Designing a minibinder against a penicillinase repressor

The target is the penicillinase repressor of Anaerobutyricum hallii. Its binding site combines a helical surface with neighboring strands and a loop.

Target sequence: MNTKRLTNSEKQIMEVLWKSDVPLSSHDIILSSSDKTWKNSSVHLLLNSLLDKELIEVAGFEKRTKNYARVFKPTLSYVDYILTVLTKNSDKEKRAELLSKLIKQENDTELLKDIMMGIQNRLQQQ

Starting minibinder, 82 residues: MSELLEFILNAPSKSSKELEELMKKILKKFEDDEELFQKEMNEIPEEFEEISKGGSEEEKEEFYDVYDSLYFYYDQLLAKKQ

The predicted pose of the binder on its target:
Amino acid sequence: MNTKRLTNSEKQIMEVLWKSDVPLSSHDIILSSSDKTWKNSSVHLLLNSLLDKELIEVAGFEKRTKNYARVFKPTLSYVDYILTVLTKNSDKEKRAELLSKLIKQENDTELLKDIMMGIQNRLQQQ
Amino acid sequence: MSELLEFILNAPSKSSKELEELMKKILKKFEDDEELFQKEMNEIPEEFEEISKGGSEEEKEEFYDVYDSLYFYYDQLLAKKQ
């Protein structure tokens, strides 16, 4: 299994894909990447690396004038990816620290009430 | 140089009809060996990067349009195999 850690260039591509509501071709990814650190010619190497890591998948093809282009989408949402990274091999103490810090920094009272109710419901389903 | 890489490099000289016919022929060799197809396709971007230093961005875009079309026609080939 390939590691799920992203290089900086891979992260930039994933950010473009996570922001998009539709699958994107390599050309679309280039056009959407205004301050990228990677060369346009490298996009296919980067996409192959992301395919190998199973963080993206081919979602179909887009017809061009003479040819067809693959279109790509993430396999995980941004939140699901971050959860995977933060919770991999984590013990109870690390999960408690993460949850505590997230709650401590949250300022939206209605969101906090929703979380409280979600926890209460989860505990009562025993 | 792989046969698929050489094919893509020669594609600019061919019409759309010629390309479709030739893609179907060359891809037939991989009909029963998807792993070999994928392995050869995975190696092409790195090989192309080495030989294309100094090429225009437009030429590189055309290369990768053909590259992606090989994936499209390979999927078509596999679908007919069912």
């Amino acid at each position: 299994m390939n590691t799920k850690r992203l290089t900086n260039s891979e992260k930039q591509i994933m950010e473009v894909l996570w922001k998009s509501d539709v699958p994107l071709s390599s050309h679309d990814i280039i056009l959407s990447s205004s301050d990228k650190t990677w060369k346009n010619s490298s996009v296919h190497l980067l996409l192959n690396s992301l395919l190998d890591k199973e963080l993206i998948e081919v979602a179909g093809f887009e017809k061009r004038t003479k040819n067809y282009a693959r279109v790509f989408k993430p396999t995980l949402s941004y939140v699901d990816y971050i959860l995977t990274v933060l919770t991999k091999n984590s013990d109870k103490e690390k999960r408690a620290e993460l949850l505590s810090k997230l709650i401590k920094q949250e300022n939206d009272t209605e969101l906090l009430k929703d979380i409280m109710m979600g926890i209460q419901n989860r505990l009562q389903q025993q | 140089m792989s046969e698929l890489l050489e094919f893509i490099l020669n594609a600019p000289s061919k019409s759309s009809k010629e390309l479709e016919e030739l893609m179907k022929k060359i891809l037939k060799k991989f009909e029963d060996d998807e792993e070999l197809f994928q392995k050869e396709m995975n190696e092409i971007p790195e090989e192309f990067e080495e030989i294309s230093k100094g090429g225009s961005e437009e030429e590189k875009e055309e290369f990768y349009d053909v590259y992606d079309s090989l994936y499209f026609y390979y999927d078509q080939l596999l679908a007919k195999k069912q």

At the start, binder helix 3 lies against the target's His44 and Leu45, while helix 4 reaches His44, Phe61 and the stretch from Asn67 to Arg70. All structures here are computed, and every outcome is a calculated assessment of their interface, not a measurement. Each candidate is made from, and compared with, the best design so far, called the template.

What happens with P45L and S69I, when binder Pro45 rests on the target's His44 and Leu45, and binder Ser69 hydrogen-bonds to target Asn67 and the Tyr68 backbone? The result is a large predicted loss. The binder cannot be placed reliably. Bulkier hydrophobic side chains may fit poorly here, but the two effects cannot be separated.

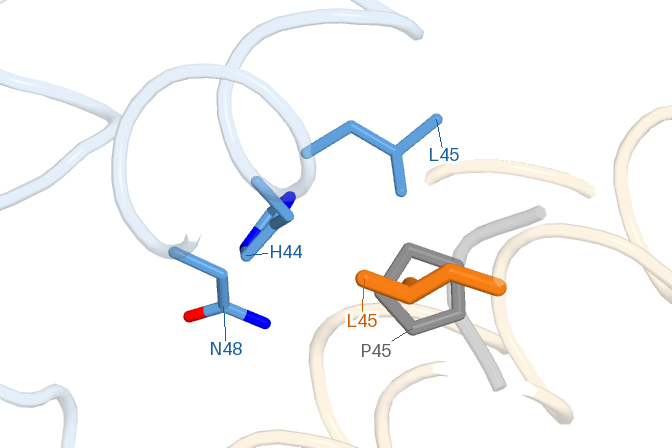
P45L beside target His44, Leu45 and Asn48, with the old side chain gray, the new one orange and target residues blue. Dashes in these pictures mark polar contacts in a single prediction; some don't hold up in repeat predictions, and the text doesn't count them.

Binder Asp68, in helix 4, touches target Ala69 and holds Arg70 by a salt bridge and a hydrogen bond to its backbone. How does D68P fare? It is strongly disfavored by the calculation, and no dependable arrangement emerges. Proline removes the negative charge and probably distorts the helix too.

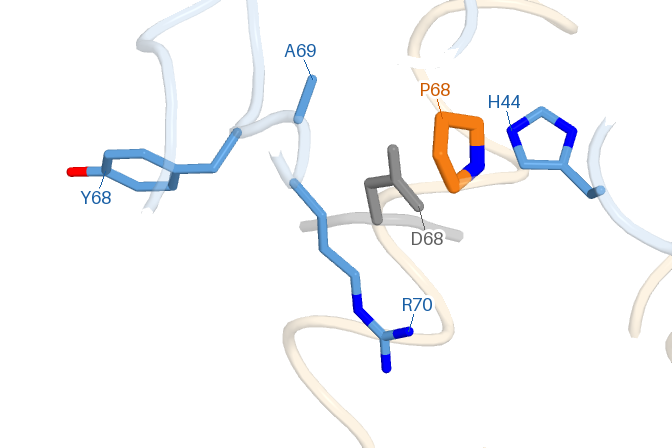
D68P near target His44, Ala69 and Arg70.

Binder Tyr67 only grazes target Asn48 and Arg70, while Ser69 bonds to target Asn67 and Tyr68. What follows from Y67K with S69H? The modelled interface deteriorates, leaving the binder's position uncertain. Lysine might be repelled by Arg70, or histidine might crowd the space that serine occupied.

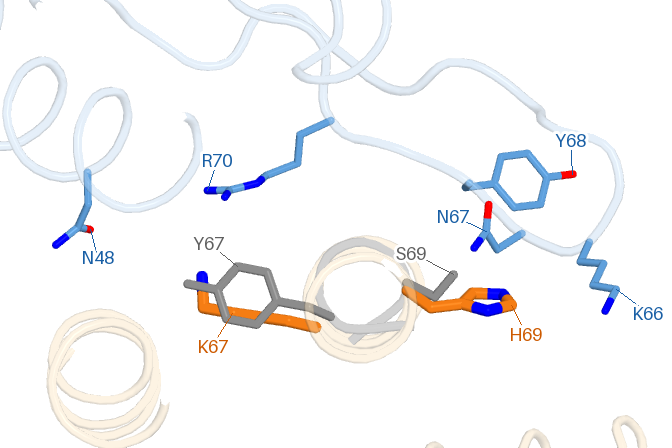
Y67K and S69H with target Asn48, Asn67, Tyr68 and Arg70.

What does Y71A do, given that binder Tyr71 in helix 4 lies against target Phe61 and Arg70? The predicted effect is negative. Alanine still reaches Phe61 but loses Arg70, and the binder shifts. Its Pro45, Glu57 and Tyr67 settle against target Asn48, Asn40 and Arg70 respectively, while its Asp75 leaves Phe61. These new contacts apparently cannot replace the broad face of the ring.

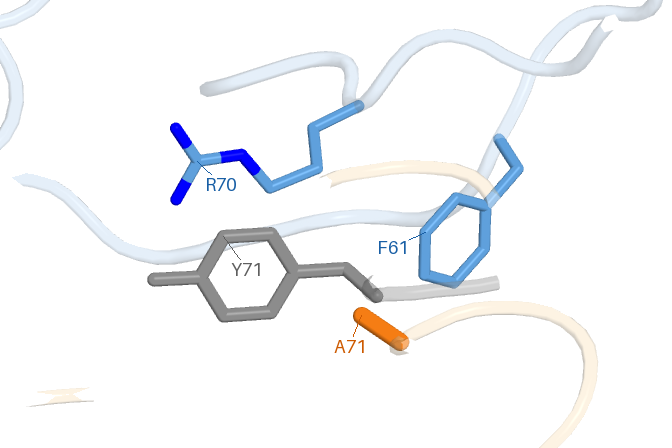
Y71A beside target Phe61 and Arg70.

Suppose Y64T and Y71T replace both the binder ring on target His44 and the one on Phe61 and Arg70. What results? This candidate gives a predicted loss, with no trustworthy placement. Threonine is short and branches near the backbone, so it probably offers less packing surface and less support for helix 4.

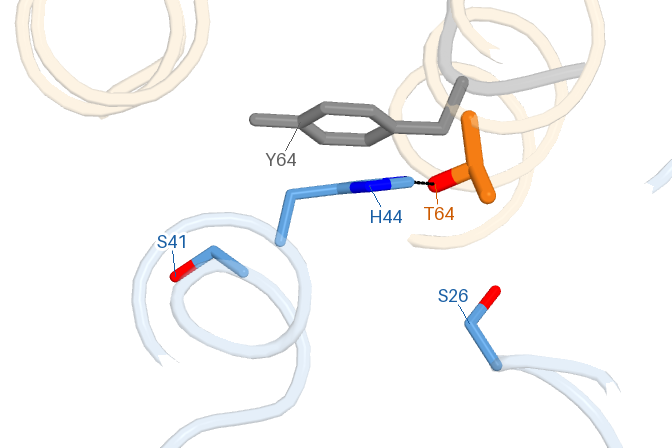
Y64T near target Ser26, Ser41 and His44.

Binder Phe72, also in helix 4, sits against the target's aromatic Phe61 and Tyr68. How does F72M compare? The modelled interface is about as good as before, and the template stays. Methionine reaches both rings, suggesting that a flexible hydrophobic chain can serve here. Elsewhere, binder Pro12 gains a backbone hydrogen bond to target Lys66, while binder Ser69 loses its bond to Asn67 and Asp75 its contact with Phe61.

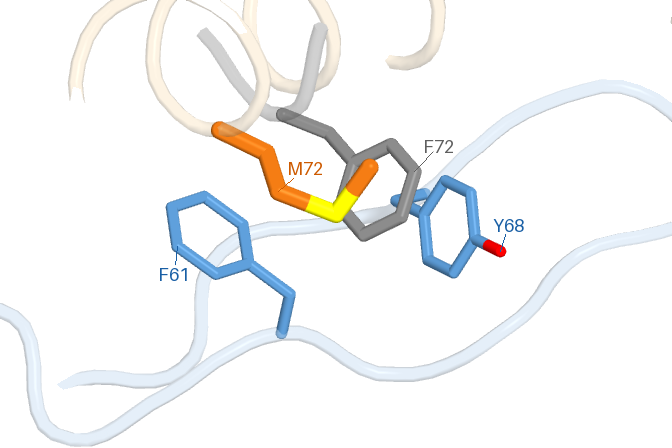
F72M beside target Phe61 and Tyr68.

What about E57S with D65S, where binder Glu57 brushes target Asn40 and binder Asp65 leans on the target's loop residue Asn67? The predicted effect is roughly neutral, and neither mutation is kept. Ser57 has no lasting contact, while Ser65 stays against Asn67 and hydrogen-bonds to it. Neither negative charge appears essential.

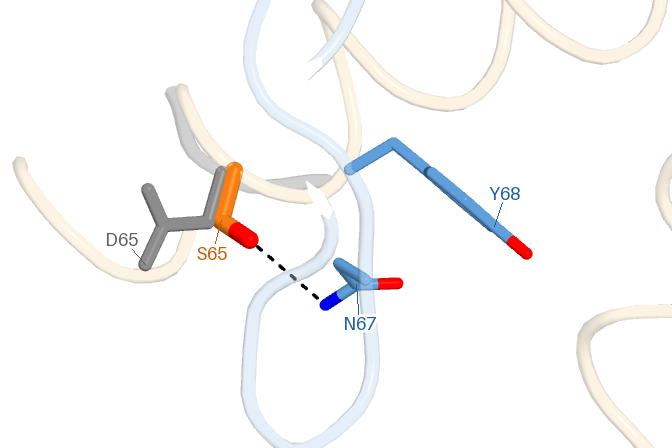
D65S with target Asn67 and Tyr68.

Y64F removes a hydroxyl from the binder ring touching target His44, and F72Y adds one to the ring touching target Phe61 and Tyr68. What is the net effect? The modelled interface improves, and this candidate becomes the template. Both rings keep their partners, and binder Asp75 slips off Phe61. The contacts do not explain the gain, and neither mutation can be credited alone.

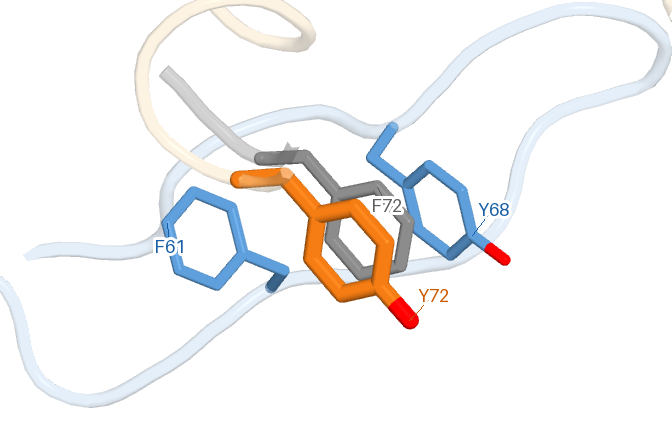
F72Y beside target Phe61 and Tyr68.

How does the design respond to D68E, which adds a methylene group to the binder acid engaging target Ala69 and Arg70? There is a predicted gain, and the mutation is carried forward. Glu68 keeps the packing, the salt bridge and the bond to the Arg70 backbone, and adds a hydrogen bond to target His44. Its extra reach probably lets it link the helical and strand parts of the site.

The surroundings adjust as well. Binder Asn42 and Asp65 gain backbone hydrogen bonds with target Asn48 and Asn67, and binder Glu61 forms a salt bridge with target Arg64. The bonds from binder Lys14 and Ser69 to target Lys66 and Tyr68 disappear, as does the contact of binder Tyr71 with Phe61.

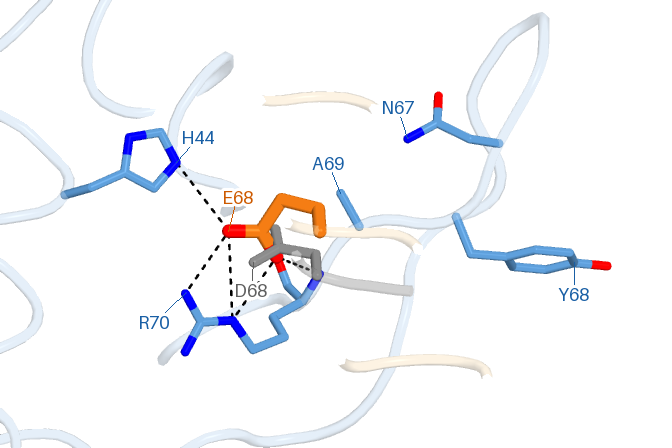
D68E among target His44, Ala69 and Arg70.

Binder Phe64 now rests on target His44, and binder Tyr71 on Arg70. What comes of F64G with Y71F? The calculation finds little difference, so the template stands. Gly64 hardly reaches His44, whereas Phe71 meets both Phe61 and Arg70. Binder Glu49 gains a hydrogen bond to target Ser42, while binder Asn42 and Ser69 lose theirs to Asn48 and Asn67. The ring at 64 may be dispensable, or the two mutations may offset each other.

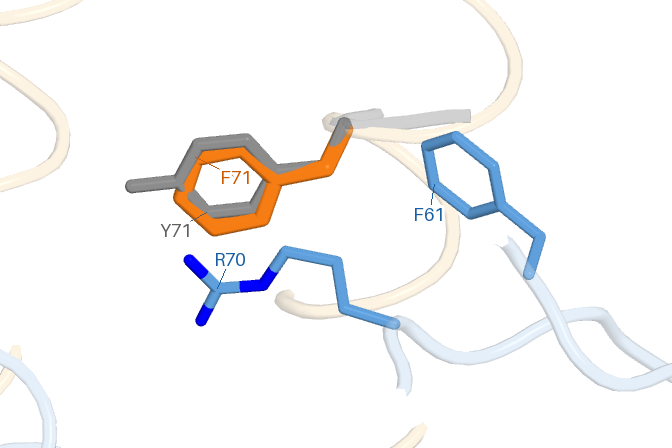
Y71F beside target Phe61 and Arg70.

What if E68R and Y71D change two binder residues that meet target Arg70, one of which, Glu68, also bonds to His44? The modelled interface deteriorates sharply. The binder sits differently, with Arg68 against His44 and Arg70, and Asp71 without a steady partner. Two positive charges now lie close together, and their repulsion probably compounds the loss of the ring.

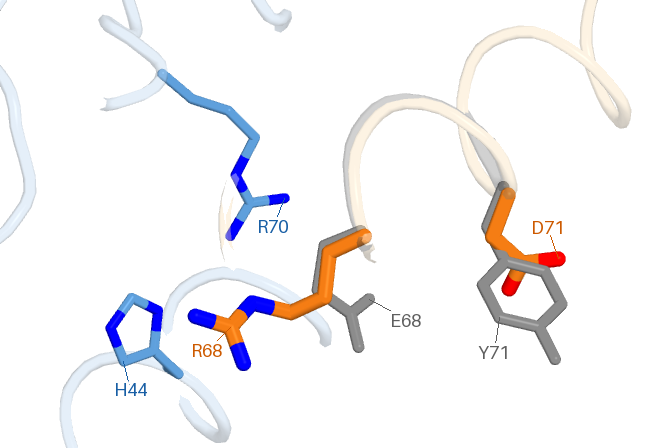
E68R and Y71D near target His44 and Arg70, with the old binder laid onto the new pose.

In helix 3, binder Asn42 makes a backbone hydrogen bond with target Asn48. What does N42H bring? It is favored by the calculation and joins the template. His42 keeps that bond, lies against Asn48 and hydrogen-bonds to target Asp52. The imidazole ring seems to suit this polar helical patch by offering both a flat surface and a hydrogen-bond donor. Meanwhile, binder Tyr71 regains target Phe61, and binder Glu61 loses its salt bridge to Arg64.

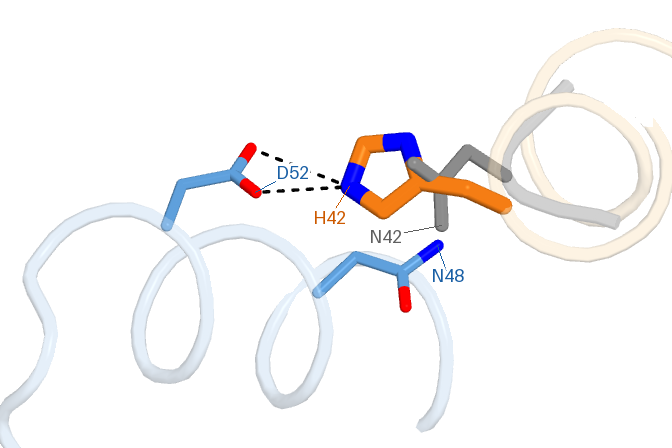
N42H beside target Asn48 and Asp52.

Binder Phe64 and Glu68 both touch target His44, and Glu68 also pairs with Arg70. How do F64A and E68N fare together? The predicted loss is large, and the binder finds no convincing position. Since glycine at 64 was tolerated in another pairing, suspicion falls mainly on the shorter, uncharged asparagine, though this candidate does not isolate it.

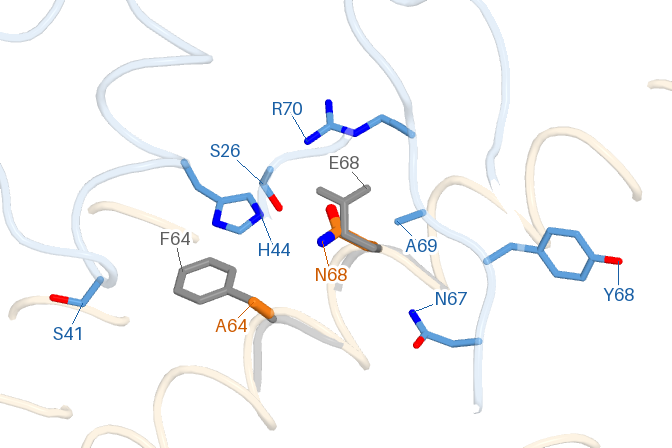
F64A and E68N near target Ser41, His44 and Arg70, with the variant laid onto the earlier design's pose.

What does E68R do alone, replacing the binder glutamate that spans target His44, Ala69 and Arg70 while Tyr71 remains? The predicted effect is strongly negative. No reliable complex emerges, so this mutation is damaging even without Y71D. The likely cause is that a long, positive side chain faces Arg70 where an acid once attracted it.

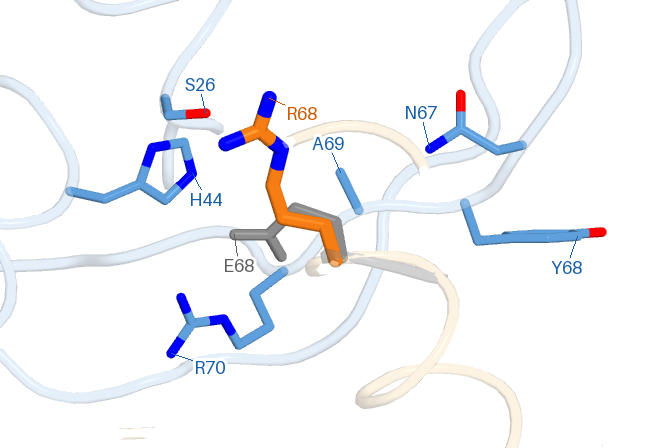
E68R near target His44, Ala69 and Arg70, with the variant laid onto the earlier design's pose.

Binder Lys60 only skims target Ser41, while Glu68 bonds to His44 and Arg70. Where do K60R and E68Y lead? The pair is heavily disfavored by the calculation, and the binder's placement is unresolved. K60R preserves the charge at a marginal contact, so the bulky, neutral tyrosine is the more plausible cause.

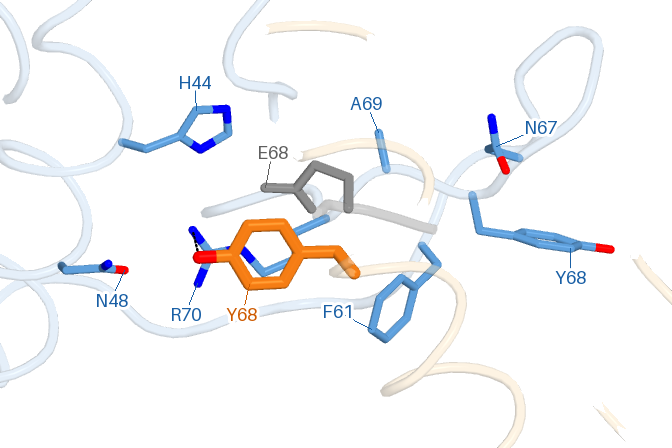
E68Y among target His44, Phe61 and Arg70.

How does E68M compare, putting a flexible, uncharged chain of similar length in place of the binder acid between target His44 and Arg70? The modelled interface deteriorates greatly. Met68 touches only His44, with no salt bridge or hydrogen bonds. Reach is evidently not enough without the carboxylate.

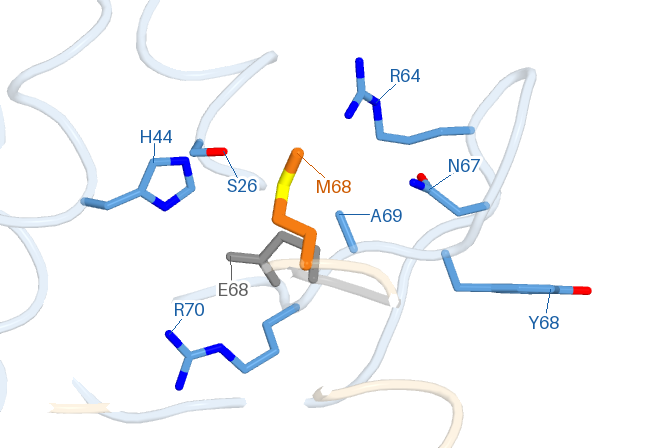
E68M near target His44, Ala69 and Arg70.

Binder Tyr71 lies against target Phe61 and Arg70 in the template. What is the effect of Y71G? It brings a large predicted loss. Glycine makes only glancing contact with Phe61. Removing the side chain probably leaves a gap over both target residues and may also loosen helix 4.

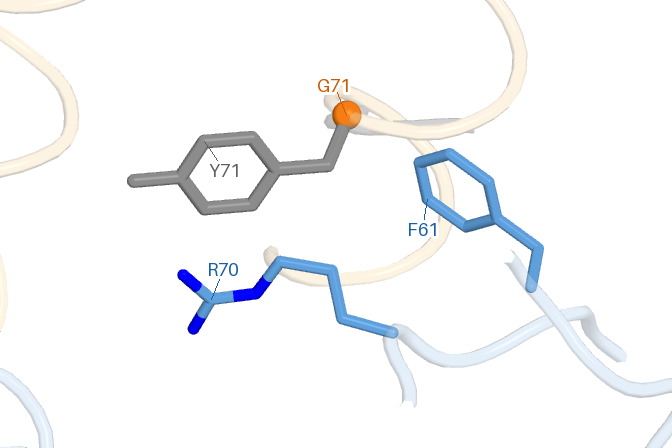
Y71G beside target Phe61 and Arg70.

The best design carries N42H, Y64F, D68E and F72Y. It shows a large predicted gain over the start, and its interface is modelled with confidence.

Final sequence: MSELLEFILNAPSKSSKELEELMKKILKKFEDDEELFQKEMHEIPEEFEEISKGGSEEEKEEFFDVYESLYYYYDQLLAKKQ

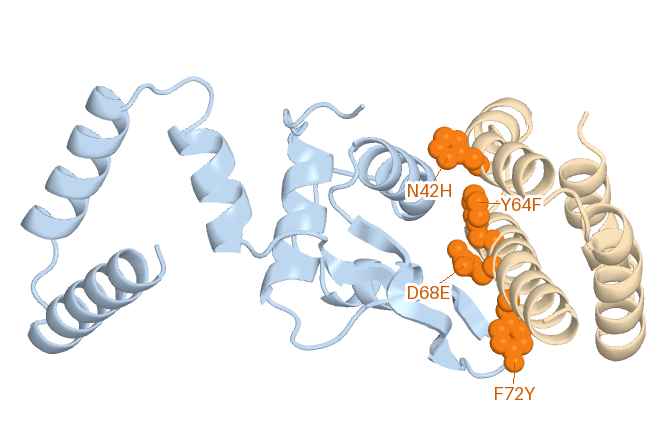
The whole final complex, with the target pale blue, the binder pale orange and the side chains that differ from the start as orange spheres.

Above all, the predictions favor an acid at binder position 68, preferably glutamate, which pairs with target Arg70 and also reaches His44. They favor an aromatic ring at binder position 71, covering target Phe61 and Arg70, and histidine at 42, facing target Asn48 and Asp52. Binder position 72 suits an aromatic or sizeable hydrophobic side chain against target Phe61 and Tyr68. Tyrosine there is favored together with phenylalanine at 64, although the need for a ring at 64 is uncertain.

The changes to avoid, by these calculations, are a neutral or positive residue at binder position 68 and a small one at 71. Binder Pro45, on the target's His44 and Leu45, and the small Ser69 are also safer retained, though the evidence for them comes only from paired mutations.